Fitting a minibinder to a Roseobacter GAF domain

Much of this site on a GAF domain-containing protein from Roseobacter is nonpolar, spread across loops, strands and helices. The chemical problem is to cover that uneven surface without crowding it or stranding polar groups away from water.

Target sequence: MAEIRISETAGGIAARLKRDIEASVVLITETLQDKHVVHACIGLELPQRLRHELPLGYPVCEHTVAMGFPLIVDDAFNHPLLTGNPAVTELGIGSYAGAPLFRIDGQAGGAICAMQPHIHRWSAAQIEIILEASRSAEKVLFQQFITMRCS

Starting binder, 94 residues: NKEEIFEEAFELFRKILRLLREIKKNGGDKKEILEAFKLFKKLFKLLEKASPGHPPEARQLLQELWVFMFFNAGNEEEVEKEFKKLLKKVFKKQ

Computed backbone of the complex, before any changes:
Amino acid sequence: MAEIRISETAGGIAARLKRDIEASVVLITETLQDKHVVHACIGLELPQRLRHELPLGYPVCEHTVAMGFPLIVDDAFNHPLLTGNPAVTELGIGSYAGAPLFRIDGQAGGAICAMQPHIHRWSAAQIEIILEASRSAEKVLFQQFITMRCS
Amino acid sequence: NKEEIFEEAFELFRKILRLLREIKKNGGDKKEILEAFKLFKKLFKLLEKASPGHPPEARQLLQELWVFMFFNAGNEEEVEKEFKKLLKKVFKKQ
């Protein structure tokens, strides 16, 4: 009867990613038709109105989801896609690296990202770790299964 | 047919690589960045159709290719070599 395996949570995945690449902030979001749901945010206290949901047009992750592949930004202050972006200006995001999270049907439905408050040159190794974390995050957010095994 | 898909994939690949080099060289503007994303999404869809039954593996390979192209856009020979490896994996599984 002891075959319950506790699978990772979004918070656990975010904490591990933050540690592994020494990111200041890690955010995991799910994109819905009218909003983005915050599944994890480690390293930054979001304003109260944003703690659980982000409006459309607010997070940098919206671009990552729309593209469907990694978005890597060393200098968020000067990036052409991020001109006037409210998350960059309000939250003080200086650099961003994110990967889309795919639903079972193959469409991007969320993102996992790492952020720094300053300009940061992301390495290929850091992005590879983000991609590995994205595969774990996809399982947690979209597969809706808990692996029930004890180790 | 496979040969037509392969030729179209290479055309898309070369366009994307050219745009990424220009973006790296000049910083790119919004139009150039969005065009590169559009073309890569098109390549992504093309190769998913070529590998029916294995879309998750093809998606992972294409994510890795995008990252490789992003960091190595100035080394055309190496990026083309990696793209050919990806094409072999995609078509080998059919």
């Amino acid at each position: 009867m002891a075959e319950i395996r506790i699978s990772e949570t979004a918070g656990g995945i975010a904490a591990r990613l933050k540690r592994d690449i020494e990111a200041s902030v890690v955010l995991i979001t799910e994109t819905l038709q009218d909003k983005h749901v915050v599944h994890a945010c480690i390293g930054l206290e979001l304003p109260q109105r944003l703690r659980h949901e982000l409006p459309l047009g607010y997070p940098v992750c919206e671009h990552t989801v729309a593209m469907g592949f990694p978005l890597i930004v060393d200098d968020a202050f000067n990036h052409p896609l991020l001109t006037g972006n409210p998350a960059v200006t309000e939250l003080g995001i200086g650099s961003y690296a994110g990967a889309p999270l795919f639903r079972i049907d193959g469409q991007a439905g969320g993102a996992i990202c790492a952020m720094q408050p300053h300009i940061h040159r992301w390495s290929a190794a850091q992005i590879e770790i983000i991609l590995e974390a994205s595969r774990s995050a996809e399982k947690v957010l979209f597969q809706q299964f808990i692996t029930m095994r004890c180790s | 047919n496979k040969e037509e898909i392969f030729e179209e994939a290479f055309e898309l690949f070369r366009k994307i690589l050219r745009l990424l080099r220009e973006i790296k060289k000049n910083g790119g503007d919004k139009k150039e960045i969005l065009e590169a994303f559009k073309l890569f999404k098109k390549l992504f869809k093309l190769l998913e159709k070529a590998s029916p039954g294995h879309p998750p593996e093809a998606r992972q390979l294409l994510q890795e290719l995008w990252v490789f192209m992003f960091f190595n856009a100035g080394n055309e020979e190496e990026v083309e070599k990696e793209f050919k490896k990806l094409l072999k994996k995609v078509f080998k599984k059919q």

All structures and binding outcomes here are computational estimates, with no measurements behind them. Each round makes replacements in the binder and compares the result with the baseline, the best design so far.

Problem: Lys41, on the binder's second helix, hydrogen-bonds to the backbone of target Ala66. What does Lys41Ala do?

Solution: It gives a much poorer predicted binder, with no reliable placement on the target. Alanine has neither the reach nor a side-chain donor for that bond, which may help position the helix.

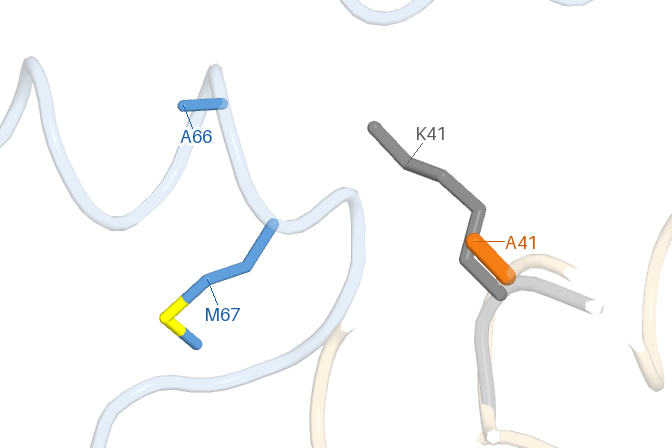
Lys41Ala laid onto the baseline pose near target Ala66 and Met67, with the old side chain gray, the new one orange and target residues blue. Throughout, dashed lines are the polar contacts of just the one model drawn; the text counts only contacts that most of the models share.

Problem: On the binder's third helix, Arg59 touches target Phe102 and Gly106, and Gln60 touches target Arg135. How does Arg59Trp + Gln60Asp fare?

Solution: This is a far poorer predicted binder, and its docking is uncertain. Added bulk or the shift toward negative charge could be responsible, but the two replacements cannot be separated.

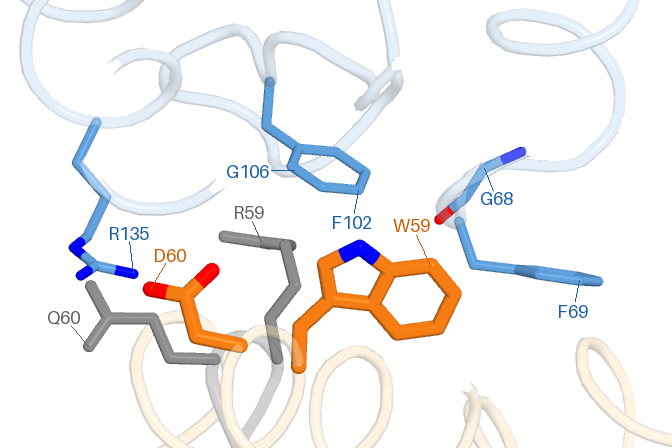
Arg59Trp + Gln60Asp laid onto the baseline pose near target Phe102, Gly106 and Arg135.

Problem: Binder His54 lies in a loop and makes no lasting target contact. Does His54Lys matter?

Solution: The variant is an equally good predicted binder, and the baseline stays. Lysine also remains clear of the target. Binder Arg59 loses touch with target Gly106, apparently at little cost.

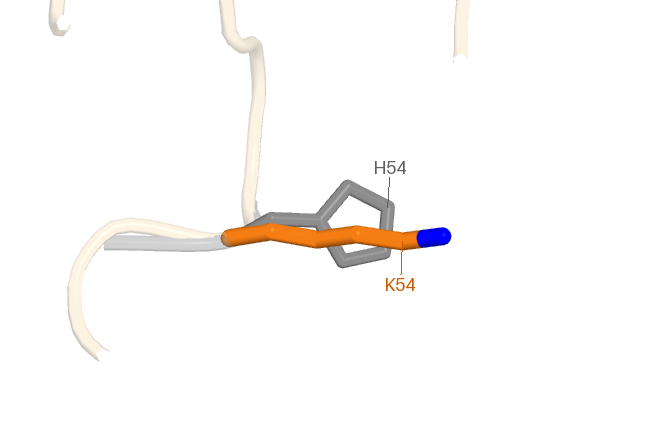
His54Lys, with no target residue close enough to draw.

Problem: What happens with Arg59Met alone, at the position touching target Phe102 and Gly106?

Solution: A much poorer predicted binder results. Methionine meets target Phe69 and Phe102, and contacts appear elsewhere, including binder Pro55 with target Asp105. The contacts do not explain the drop, though arginine's charged tip may suit this area near an aspartate.

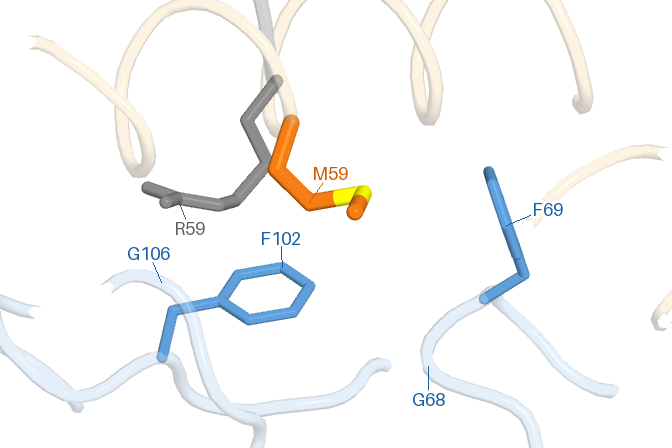
Arg59Met near target Phe69, Phe102 and Gly106.

Problem: Binder Gln60 rests against target Arg135. How does Gln60Phe compare?

Solution: It is a far poorer predicted binder. The ring still touches Arg135, while binder Gln63 loses target Phe102. Aromatic rings can stack with arginine, but a flexible polar side chain may fit this charged spot more easily.

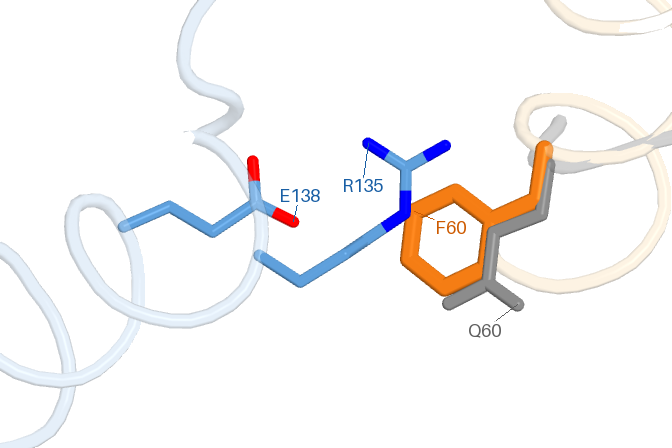
Gln60Phe near target Arg135 and Glu138.

Problem: Binder Gln63 hydrogen-bonds to the backbone of target Gly68 and lies against target Phe69, Pro70 and Phe102. What follows from Gln63Ser?

Solution: The design becomes a much poorer predicted binder, without a dependable binding pose. Serine is polar too, but probably too short to fill the space among these residues.

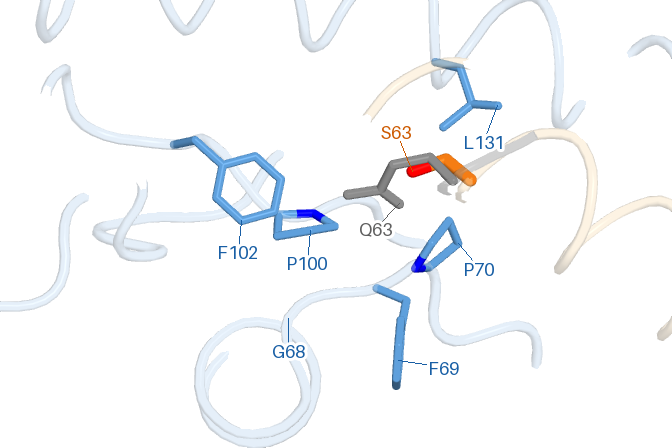
Gln63Ser near target Gly68, Phe69, Pro70 and Phe102.

Problem: Binder Asp29, in a loop, grazes target Pro80, while Arg59 meets target Phe102 and Gly106. What does Asp29Thr + Arg59Gly do?

Solution: The pair yields a far poorer predicted binder. Threonine still grazes Pro80, glycine scarcely reaches Phe102, and binder Gln63 gains target Pro100. Glycine removes the side chain and can weaken a helix, although a cost from threonine cannot be excluded.

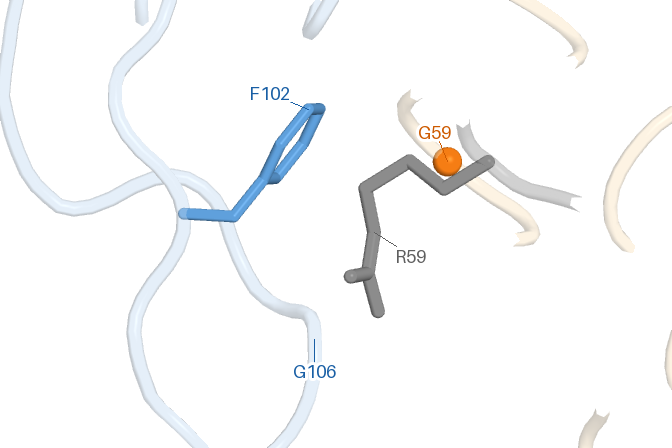
Arg59Gly near target Phe102 and Gly106.

Problem: Ile33, on the binder's second helix, sits against target Pro80 and Leu81. What is the effect of Ile33Val?

Solution: This one is a poorer predicted binder. Valine keeps Pro80 but misses Leu81; binder Lys30 also loses Leu81, and binder Gln63 loses target Phe102. Being a carbon shorter likely leaves this nonpolar loop less well covered.

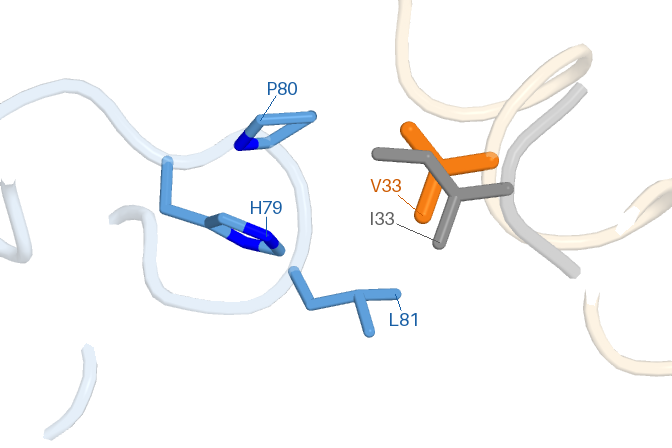
Ile33Val near target His79, Pro80 and Leu81.

Problem: Val67, on the binder's third helix, nestles against target Pro70 and Ile127. How does Val67Trp fare?

Solution: It makes a much poorer predicted binder, for which no trustworthy pose emerges. The large indole ring probably overfills a space that accommodates valine.

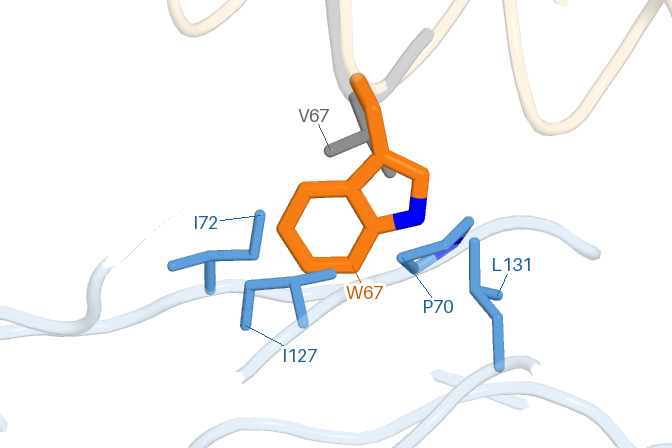
Val67Trp laid onto the baseline pose near target Pro70, Ile72, Ile127 and Leu131.

Problem: One helical turn along, binder Phe70 touches Ile72 on a target strand. What does Phe70Trp do?

Solution: The result is a better predicted binder and becomes the baseline. Tryptophan has the same partner, so its broader ring may simply cover Ile72 more fully.

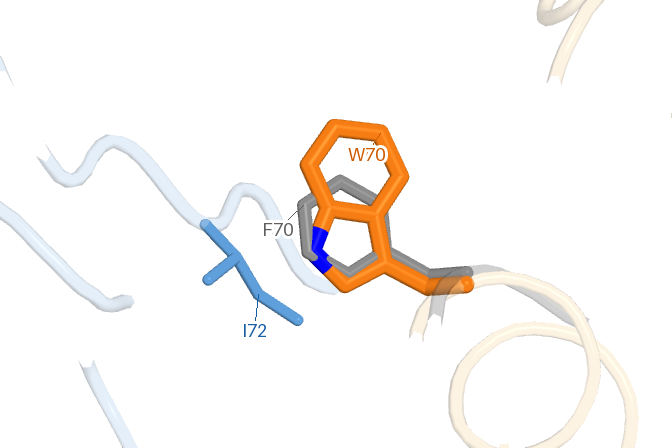
Phe70Trp beside target Ile72.

Problem: Ala36, on the binder's second helix, has no consistent contact with the target. Does Ala36Leu change anything?

Solution: It gives a better predicted binder, carried forward along with Trp70. Leucine makes no lasting target contact either, so the interface offers no explanation. It might improve packing within the binder.

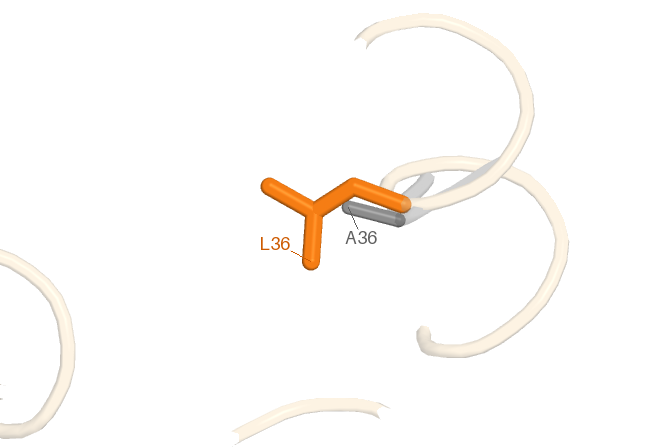
Ala36Leu, with no target residue close enough to draw.

Problem: Binder Phe37 spans target Met67, Phe69 and Leu81. What comes of Phe37Gly?

Solution: A poorer predicted binder comes out. Glycine only brushes Met67 and Phe69. Binder Gln63 trades target Phe69 for Leu131, and binder Val67 loses target Pro70. Removing the ring likely leaves a hydrophobic gap and loosens the helix.

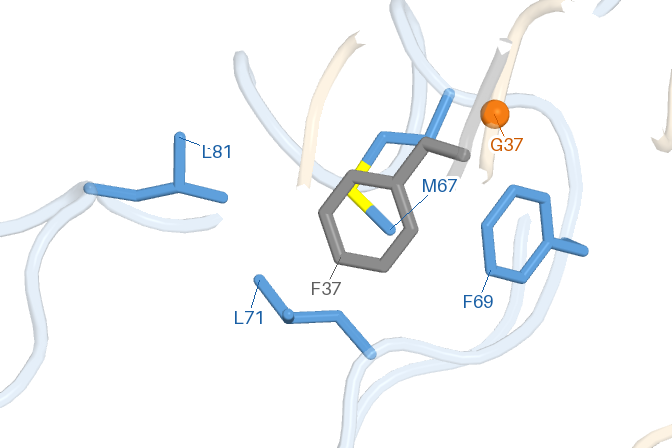
Phe37Gly near target Met67, Phe69 and Leu81.

Problem: Binder Phe40 and Gln63 both touch target Phe69, and Gln63 bonds to the target's Gly68 backbone. How does Phe40Tyr + Gln63Leu compare?

Solution: It is a comparable predicted binder and is not kept. Both new residues touch Phe69. Leucine gives up the backbone bond but reaches target Leu131, while binder Gln60 gains a hydrogen bond to target Arg135. Gains and losses may cancel, suggesting the Gly68 bond is replaceable.

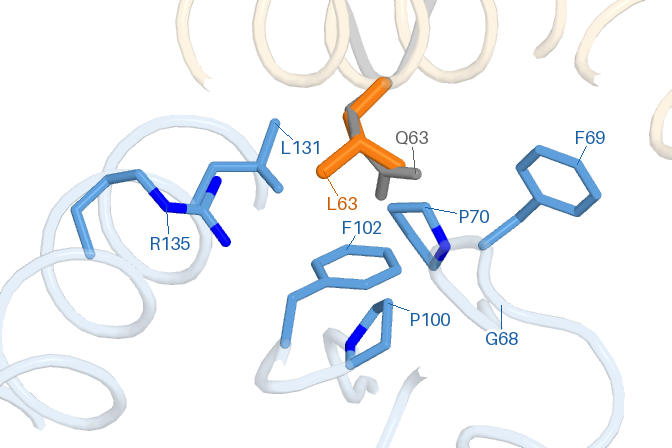
Gln63Leu near target Gly68, Phe69, Leu131 and Arg135.

Problem: Pro56, early in the binder's third helix, makes no sustained target contact. What does Pro56Gln do?

Solution: The design is neither a better nor a poorer predicted binder, so the baseline stands. Glutamine finds no steady partner either, which may explain the tolerance, although binder Phe37 loses target Phe69.

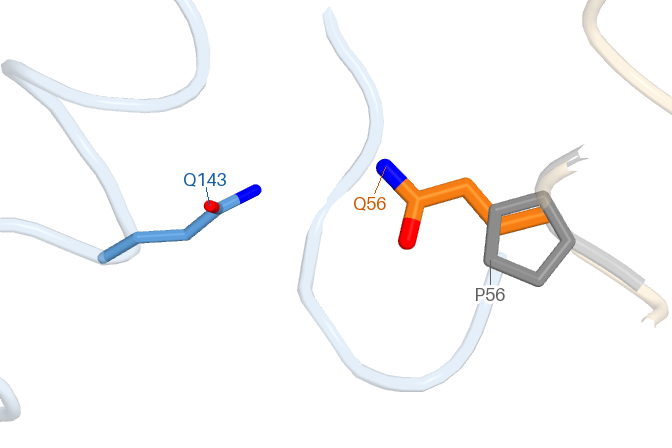
Pro56Gln near target Gln143.

Problem: Lys30, on the binder's second helix, lies against target Pro80 and Leu81. What about Lys30Met?

Solution: This is a poorer predicted binder, although methionine keeps both partners. Binder Leu34 loses Leu81, and binder Gln63 gives up its bond to target Gly68 while gaining target Pro70 and Leu131. Similar shifts need not be harmful, so the cause is unclear; lysine's charged end may suit this edge of the interface.

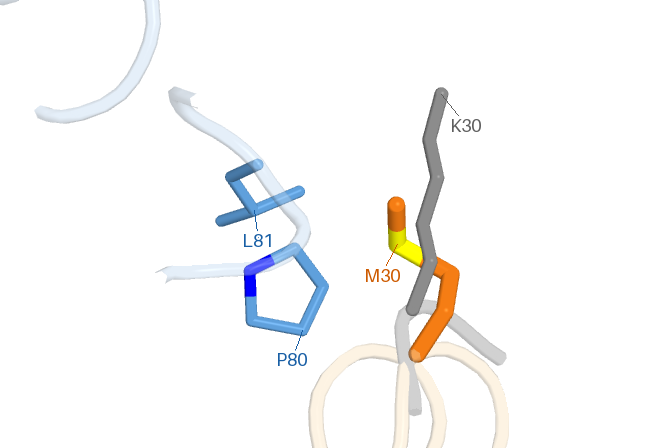
Lys30Met beside target Pro80 and Leu81.

Problem: Binder Arg59 touches target Phe102 and Gly106, and Gln63 engages target Gly68 and Phe69. How does Arg59Leu + Gln63Trp fare?

Solution: Together they make a far poorer predicted binder. Leucine retains Phe102, and tryptophan spreads over target Phe69, Pro70, Pro100, Phe102 and Leu131. However, the Gly68 bond disappears and binder Phe71 loses target Ile72. Crowding, the missing arginine or both could outweigh the wider coverage.

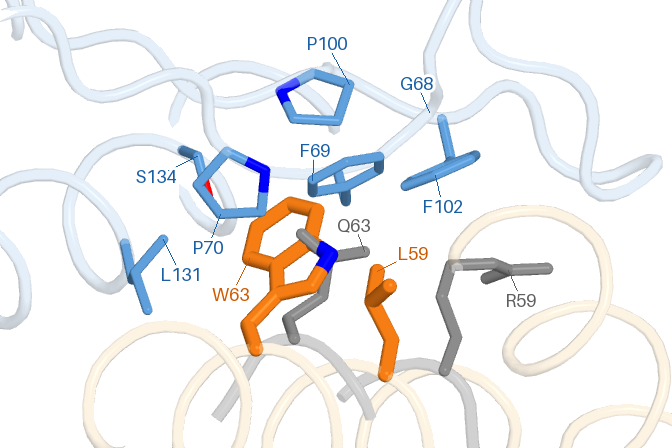
Arg59Leu + Gln63Trp near target Phe69, Pro70, Pro100, Phe102 and Leu131.

Problem: Binder Ile33 contacts target Pro80 and Leu81. What happens with Ile33Trp?

Solution: It is about as good a predicted binder and is not adopted. Tryptophan touches target His79 and Leu81, while binder Lys30 and Leu34 lose Leu81. Binder Gln63 exchanges its bond to target Gly68 for contact with target Pro70 and Leu131. Unlike valine, the ring still reaches Leu81, perhaps making up for its neighbors.

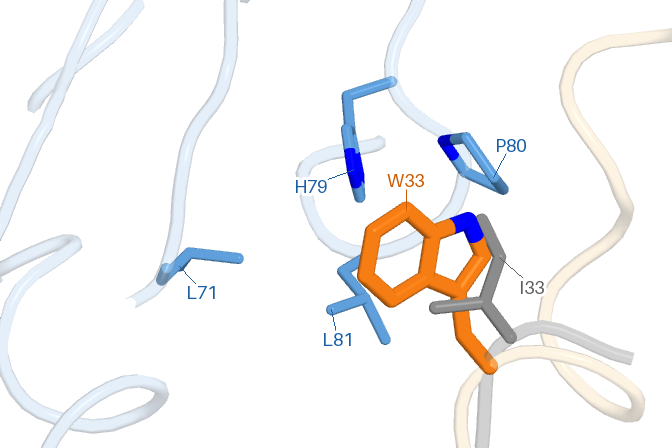
Ile33Trp near target His79, Pro80 and Leu81.

Problem: Binder Pro56 has no steady partner, while binder Trp66 lies on target Phe69 and Pro70 and hydrogen-bonds to the Pro70 backbone. What does Pro56Gln + Trp66Phe do?

Solution: It produces a better predicted binder, and both replacements enter the baseline. Gln56 still lacks a partner, and Phe66 keeps the packing without the bond. Binder Leu62 gains target Phe69, binder Val67 moves from target Pro70 to Leu131, and binder Phe37 loses target Leu81. Since Pro56Gln alone made little difference, the gain points to Trp66Phe, at least alongside Gln56. The smaller ring may let the helix settle more snugly.

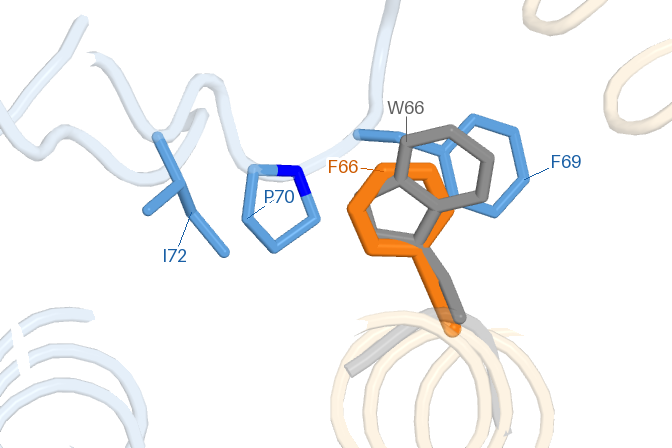
Trp66Phe near target Phe69, Pro70 and Ile72.

The best design overall carries Ala36Leu + Pro56Gln + Trp66Phe + Phe70Trp. It is a far better predicted binder than the starting design, with a confidently modelled interface.

Final binder: NKEEIFEEAFELFRKILRLLREIKKNGGDKKEILELFKLFKKLFKLLEKASPGHPQEARQLLQELFVFMWFNAGNEEEVEKEFKKLLKKVFKKQ

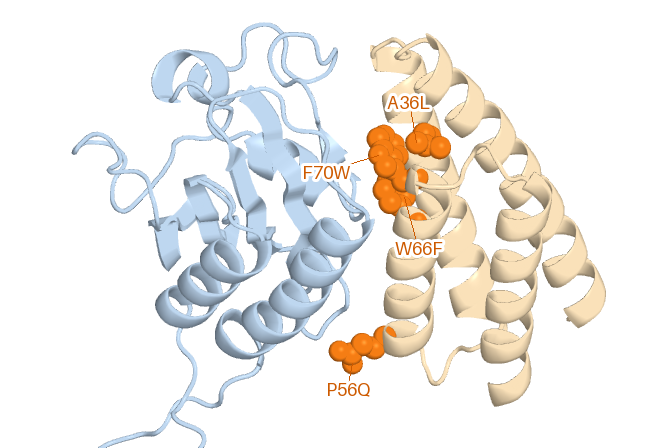
The final complex, with the target pale blue, the binder pale orange and the side chains that differ from the start as orange spheres.

The predictions favor two helices presenting well-fitted nonpolar side chains. Binder Phe37, Phe40, Leu62 and Phe66 surround target Phe69, and binder position 33 does best with isoleucine or something larger against target Leu81. Binder Trp70 covers target Ile72, while compact binder Val67 fits against target Ile127 and Leu131. Binder Phe71, never varied, extends the interface to target Trp122, Ser123 and Ala124. Leucine at binder position 36 is favored despite making no steady contact.

They also favor keeping the binder's long polar residues: Lys30 by target Leu81, Lys41 bonded to the target's Ala66 backbone, Arg59 by target Phe102 and Gln60 by target Arg135. Every variant lacking Arg59 is a much poorer predicted binder. Binder position 63 appears to need a medium-sized side chain, either glutamine or, alongside Tyr40, leucine.

The predictions argue against shortening binder residues 33, 37, 41 or 63, putting tryptophan at 67, or swapping those long polar residues for hydrophobic ones merely to add contacts.